# Mutating a nanobody against an acyl carrier protein

Target, an acyl carrier protein from Rhodobacterales: MSSIATITTSIAKVRSDLDPEWLEPDTRMRADLGLTSIDLLNVLALVTQSIGKKIMYEPLLLPEGKPRAELTIGELAAFVDDNLDAAEPDVVAM

Starting nanobody, numbered sequentially along the chain: QVQLQESGGGLVQPGGSLRLSCAASGTPLSSYILGWYRQAPGKERELVASIFLSGRTKYAESVEGRFTISRDNVKNTLYLQMNSLKPEDTAMYYCRDLESNSWGQGTQVTVSS

Predicted complex (target, then binder):
Amino acid sequence: MSSIATITTSIAKVRSDLDPEWLEPDTRMRADLGLTSIDLLNVLALVTQSIGKKIMYEPLLLPEGKPRAELTIGELAAFVDDNLDAAEPDVVAM
Amino acid sequence: QVQLQESGGGLVQPGGSLRLSCAASGTPLSSYILGWYRQAPGKERELVASIFLSGRTKYAESVEGRFTISRDNVKNTLYLQMNSLKPEDTAMYYCRDLESNSWGQGTQVTVSS
Repeated sequence: MSSIATITTSIAKVRSDLDPEWLEPDTRMRADLGLTSIDLLNVLALVTQSIGKKIMYEPLLLPEGKPRAELTIGELAAFVDDNLDAAEPDVVAM
Repeated sequence: QVQLQESGGGLVQPGGSLRLSCAASGTPLSSYILGWYRQAPGKERELVASIFLSGRTKYAESVEGRFTISRDNVKNTLYLQMNSLKPEDTAMYYCRDLESNSWGQGTQVTVSS
């Protein structure tokens, strides 16, 4: 399952009536979907569970220490892919 | 809580146009992610068009270029403008917010010569 598919499935689980067909890489989590910070954290937890690898999301969520104004599905997917391609061994904890 | 009522369906010839309306009561439509679905006899419901909180819209490939979803926040009404109608567009049409678990009665669109 691709990172895009994993993320859209996870969003659909957080928003139980959401049809994944509504979601594309350019879909904006805050502006288009109205996801709260808590919703986003729940999505990230489901993605981590699905992948089976701990990912440190702070660089994505707090670039240069500041909260992002917006996040697209594609941006999250790219971040996840970069962290799956890292040469580091699996890290336990979050 | 929002309550939605579909109207505007009818019988139309191929190539014709219809505008469906979805009147809302309760809360402003601008607070909801909204869509139009359709269900043809013997088929599953399918998403035809959606409008997000930002106003961004999406369309099923089968209707893109022919259908336009829009929202009038003053009238608190969602619209589906359907142009260049084909017999394949014959279906019961429903408006819905993204998080709703229930379907209204819908409005019938029949495209036939």

All structures and binding effects described here were computed rather than measured.

## Design 1: R56->F/L98->K/E99->N/S100->L

Versus the starting baseline, R56->F/L98->K/E99->N/S100->L was predicted to be a far weaker binder. Binder R56, in CDR2, had formed salt bridges with target D26 and D32, while L98, in CDR3, had rested against target L18 and W22. No reliable pose emerged, but losing those bridges and putting a charge beside hydrophobic residues were both plausible costs.

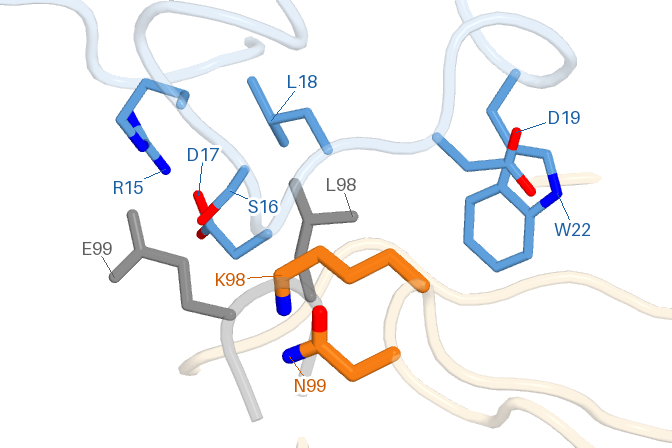
L98->K and E99->N near target D17, L18 and W22, with old side chains gray, new ones orange and target residues blue. These views use one predicted model apiece and draw its polar contacts as dashes; the description keeps to bonds found in a majority of the models.

## Design 2: I33->L/L98->I

The I33->L/L98->I mutant showed diminished predicted binding. Binder I33, in CDR1, had touched target W22 and L33, sharing the tryptophan with L98. The new contacts were uncertain, but both swaps preserved size and hydrophobicity, suggesting that branching mattered at one position or both.

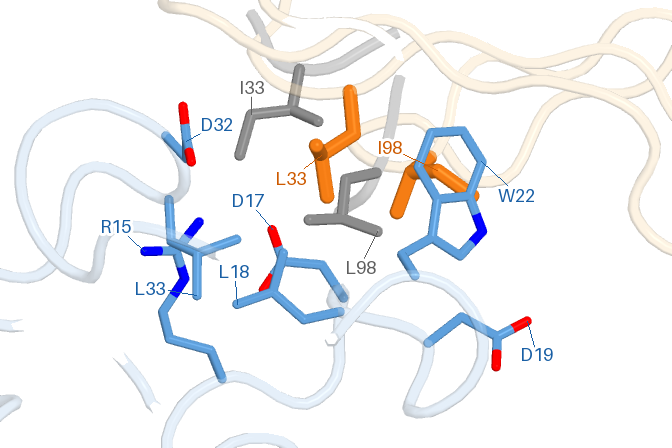
I33->L and L98->I near target L18, W22 and L33.

## Design 3: K58->R/E99->S

The modelled grip of the K58->R/E99->S variant loosened. Binder K58, in CDR2, had made a salt bridge with target E24, while binder E99 had only grazed target R15 and D17. Arginine kept the positive charge, and without a dependable structure the loss went unexplained.

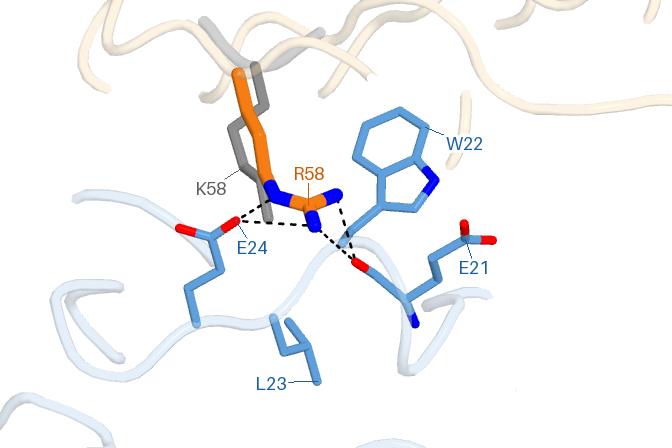
K58->R near target E21, W22 and E24.

## Design 4: I33->F/S100->P

The binder was altered by I33->F/S100->P, which loosened its predicted grip. Phenylalanine may have crowded target W22 and L33, where isoleucine had fitted. Binder S100 had hardly reached target D17, but proline could have reshaped CDR3. The pose was too uncertain to tell.

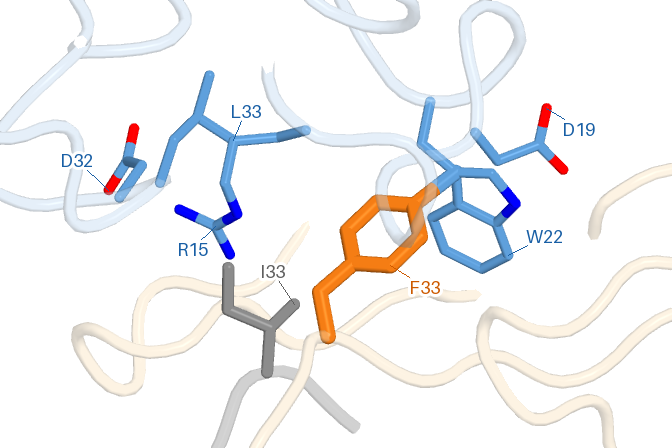
I33->F near target W22 and L33.

## Design 5: R56->L/E99->S

Against the baseline, R56->L/E99->S was expected to bind far more weakly. Leucine could replace neither arginine's salt bridges to target D26 and D32 nor its hydrogen bond to the D26 backbone. That made it the likelier cause, although the variant could not be placed reliably and E99->S may have contributed.

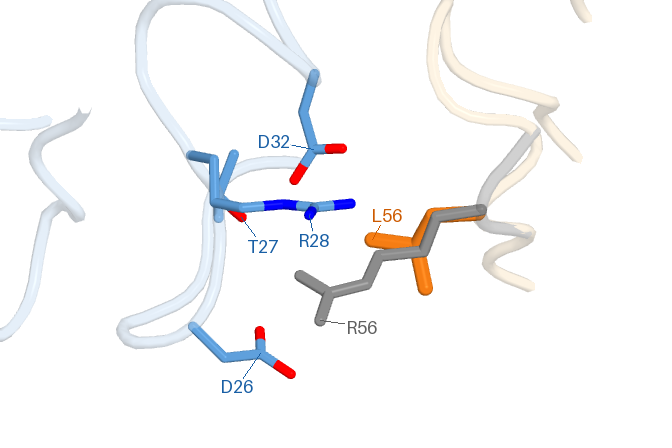
R56->L near target D26, R28 and D32.

## Design 6: L53->V

With L53->V, computed binding fell sharply. Binder L53, in CDR2, had lain against target D32, their backbones joined by a hydrogen bond. Valine is shorter and branches closer to the backbone, so it may have disturbed that pairing, though its own placement was unresolved.

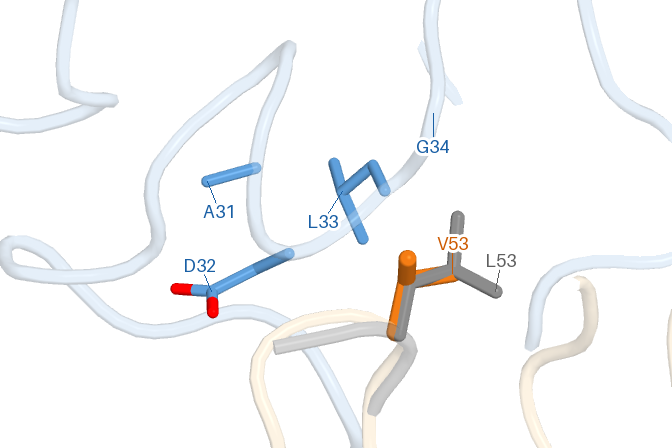
L53->V near target A31, D32 and L33.

## Design 7: F52->G

The predicted grip of the F52->G variant slackened greatly. Binder F52 had reached from CDR2 to target W22, D32 and L33. No convincing complex emerged with glycine, which presumably left a hydrophobic gap and made the loop more flexible.

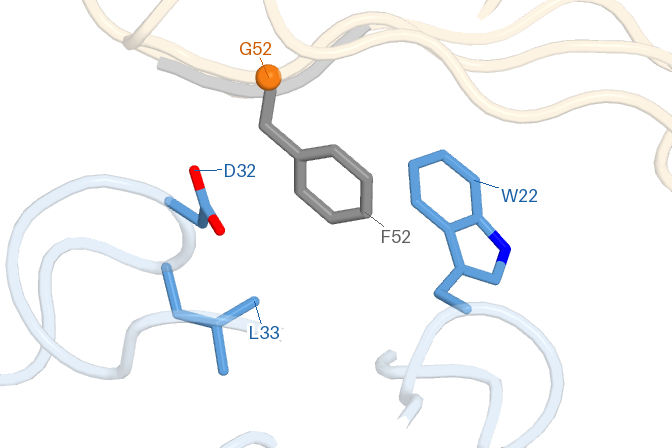
F52->G, laid onto the baseline's pose, near target W22, D32 and L33.

## Design 8: G35->F/L53->N/K58->M/S100->E

Introducing G35->F/L53->N/K58->M/S100->E left the modelled hold much weaker and the pose in doubt. Methionine removed the charge that had paired with target E24, and asparagine replaced the leucine lying against target D32. Added bulk near target W22 and a negative charge near target D17 could also have hurt.

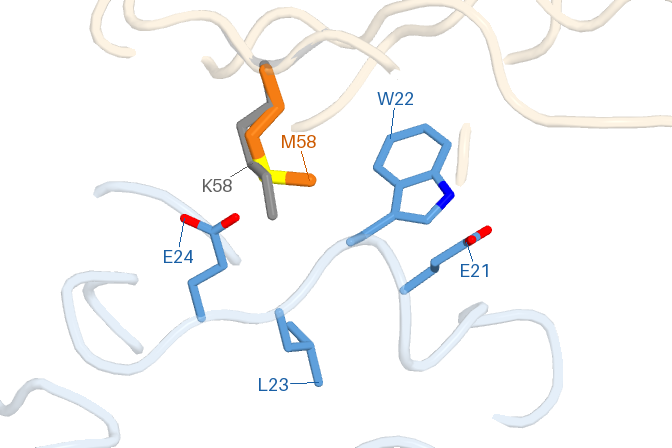
K58->M, laid onto the baseline's pose, near target W22 and E24.

## Design 9: N101->K

Compared with the baseline, N101->K was predicted to be the stronger binder. The CDR3 asparagine had only brushed target D17, whereas the longer lysine lay against it and hydrogen-bonded to target S16. Its positive charge probably suited this acidic neighborhood. Binder K58 also gained contact with target W22, and this design became the baseline.

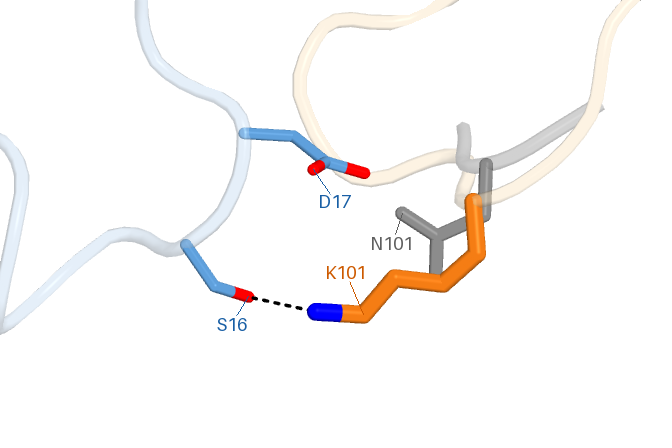
N101->K near target S16 and D17.

## Design 10: F52->Y

In the F52->Y mutant, predicted binding was greatly diminished. Tyrosine added only a hydroxyl to the ring that had contacted target W22, D32 and L33. There was no trustworthy pose to inspect, but the site may have lacked room or a partner for that polar group.

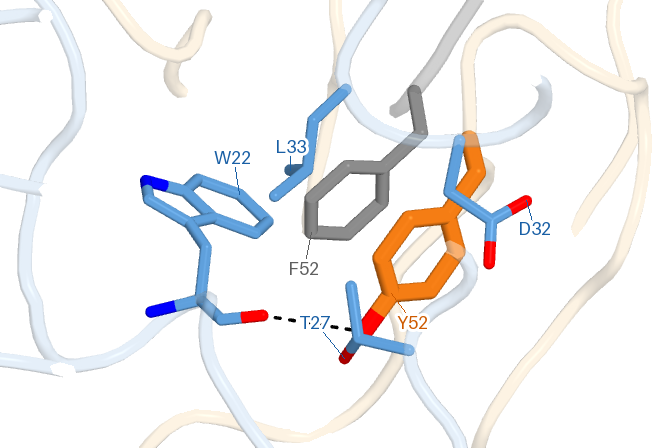
F52->Y near target W22, T27, D32 and L33.

## Design 11: L34->M/S54->L/K58->I/L98->A

The computed grip of L34->M/S54->L/K58->I/L98->A was far looser. Binder S54, in CDR2, had hydrogen-bonded to target R28 and D32, while K58 had engaged target E24 and the E21 backbone. Hydrophobic side chains could not supply those bonds, a plausible explanation, although the new arrangement was unclear and the other mutations could have contributed.

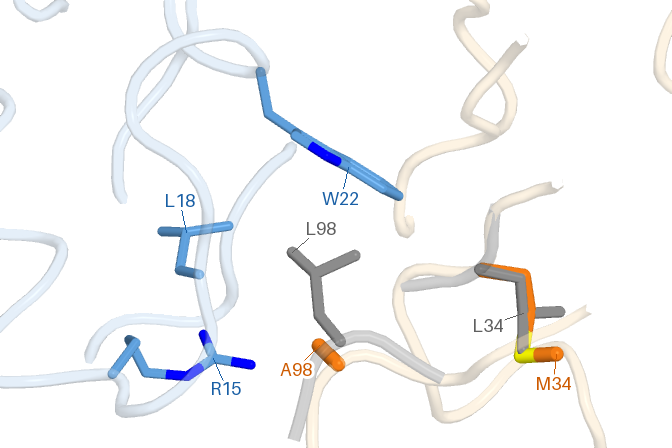
L98->A and L34->M, laid onto the baseline's pose, near target L18 and W22.

## Design 12: K58->R/L98->A

The binder received K58->R/L98->A, and its predicted grip tightened. Arginine kept the salt bridge to target E24 but gave up lysine's contacts with E21 and W22. Alanine still touched target W22, though no longer L18. Elsewhere, binder L47 gained contact with target E21 and binder L53 with target L33, while F52 lost target W22 and K101 lost its bond to target S16.

These trades did not clearly explain the gain, and each mutation had earlier appeared in an unfavorable combination. Both joined N101->K in the baseline.

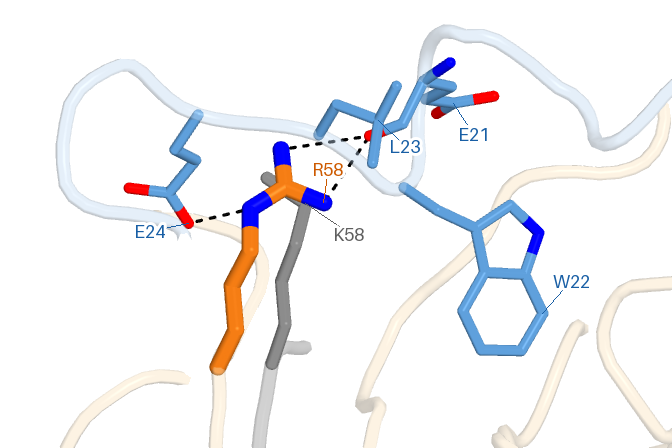
K58->R near target E21, W22 and E24.

## Design 13: R56->G

Relative to the baseline, R56->G was a far weaker predicted binder, with no well-defined pose. Glycine removed the side chain that had bridged target D26 and D32 and bonded to the D26 backbone. This lone mutation suggested that those attractions outweighed any repulsion from nearby target R28.

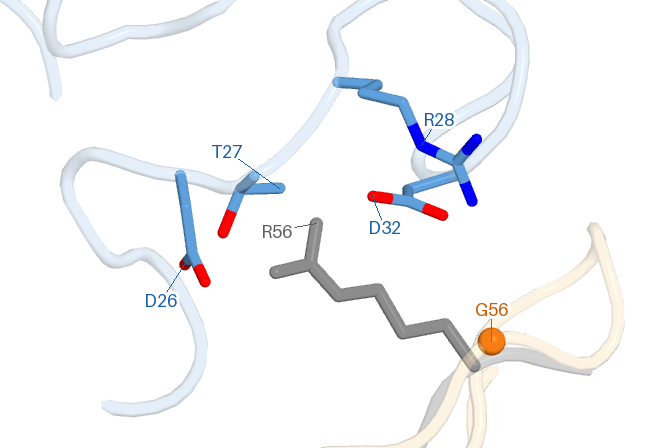
R56->G near target D26, R28 and D32.

## Design 14: I33->V/A98->G

For the I33->V/A98->G mutant, modelled binding dropped steeply. Valine touched target L18 and L33 but not W22, and glycine gave up alanine's contact with that same tryptophan. Binder framework residue Y37 also lost its hydrogen bond and packing with it. Although binder R58 gained contact there, target W22 seemed to have lost too much support.

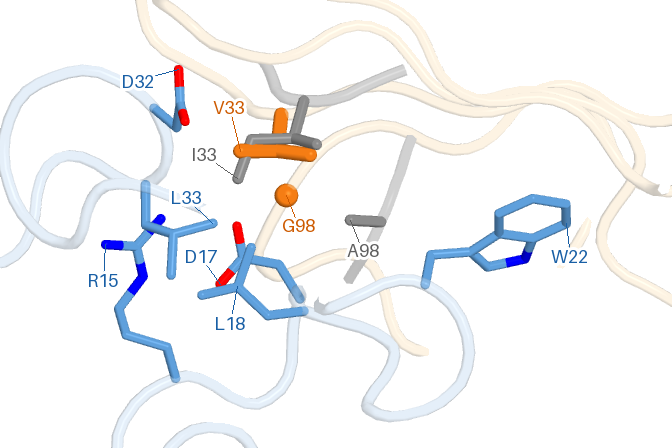
I33->V and A98->G near target L18, W22 and L33.

## Design 15: L34->Q/S50->Y/F52->L/A98->G

The predicted grip of the L34->Q/S50->Y/F52->L/A98->G variant tightened. Binder S50, in CDR2, had simply touched target W22; tyrosine kept that contact and added hydrogen bonds to the W22 backbone and target E24. Binder L52 retained contact with target D32 but not L33, G98 only skimmed the surface, and Q34 made no lasting contact. Binder Y37 gained a hydrogen bond to target D19, although Y37 and L47 lost packing against target W22, as did S54 against target A31.

The larger tyrosine may have compensated for the smaller residues at binder positions 52 and 98, but no mutation was isolated. All four entered the baseline.

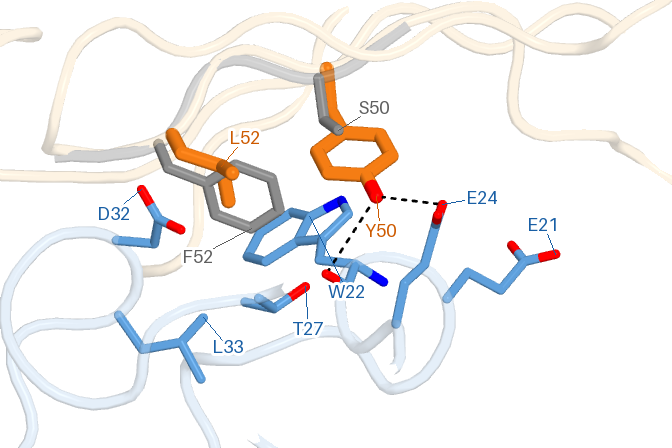
F52->L and S50->Y near target W22, E24, D32 and L33.

## Design 16: I33->V

Changing the binder by I33->V loosened its computed hold. Isoleucine had spanned target W22 and L33, whereas valine, one carbon smaller, reached only W22. The extra carbon apparently helped bridge these hydrophobic residues.

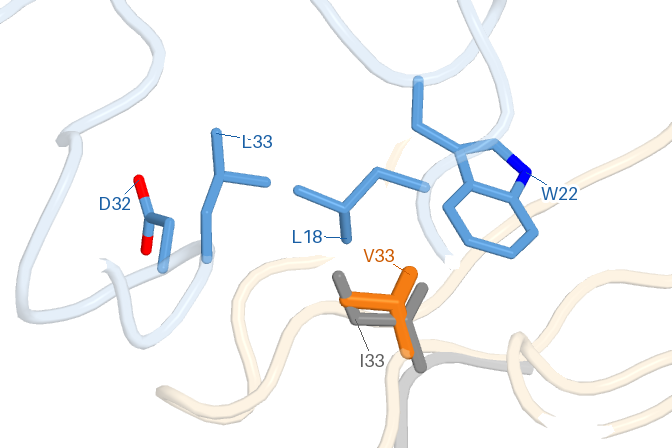
I33->V near target W22 and L33.

## Design 17: R58->S/G98->Y

Versus the baseline, R58->S/G98->Y was expected to be a much weaker binder. Serine could not maintain arginine's salt bridges to target E24 and D26, and tyrosine added bulk where glycine had skirted target S16, D17 and W22. Either could have been responsible, and the bound arrangement remained uncertain.

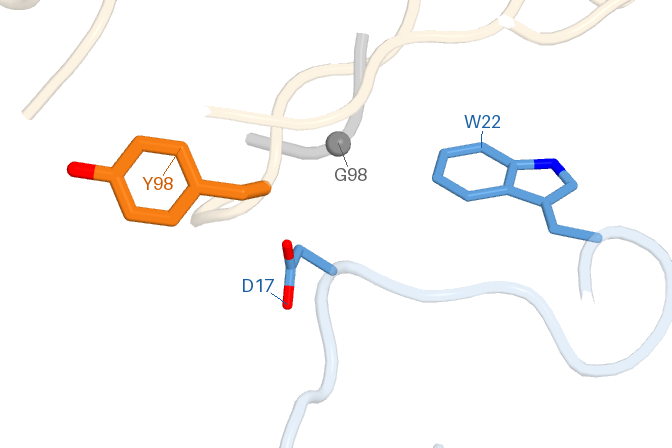
G98->Y near target D17 and W22.

## The final design

Design 15 was the best overall, with predicted binding far stronger than at the start. It carried L34->Q/S50->Y/F52->L/K58->R/L98->G/N101->K, and its interface was modelled with confidence.

Final sequence: QVQLQESGGGLVQPGGSLRLSCAASGTPLSSYIQGWYRQAPGKERELVAYILLSGRTRYAESVEGRFTISRDNVKNTLYLQMNSLKPEDTAMYYCRDGESKSWGQGTQVTVSS

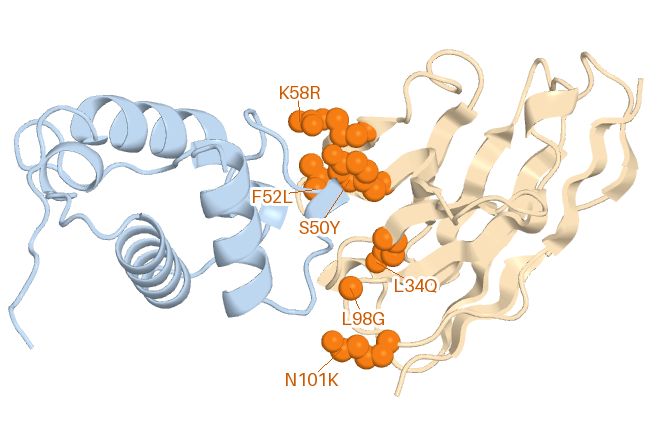
The final complex, with the target pale blue, the binder pale orange and side chains that differ from the start as orange spheres.

## What this target wants from a binder

The predictions favored positive charges facing the target's acidic residues: binder R56 against D26 and D32, R58 against E24 and D26, and the unchanged R96 against D19. Lysine at binder position 101 helped too, although its hydrogen bond did not persist.

Around target W22 and L33, they favored a close fit. Isoleucine at binder position 33 spanned both, while binder Y37 and Y50 supplied hydrogen bonds to W22. Position 52 suited a hydrophobic phenylalanine or, alongside Y50, leucine, and position 98 could be small in suitable combinations. Binder L53 and S54 paired their backbones with target D32 and A31 and were best left alone.

The predictions argued against removing the positive charge at binder position 56 and probably 58, against valine at 33 or 53, against glycine or tyrosine at 52, and against combinations that stripped support from target W22 without enough new bonds to compensate.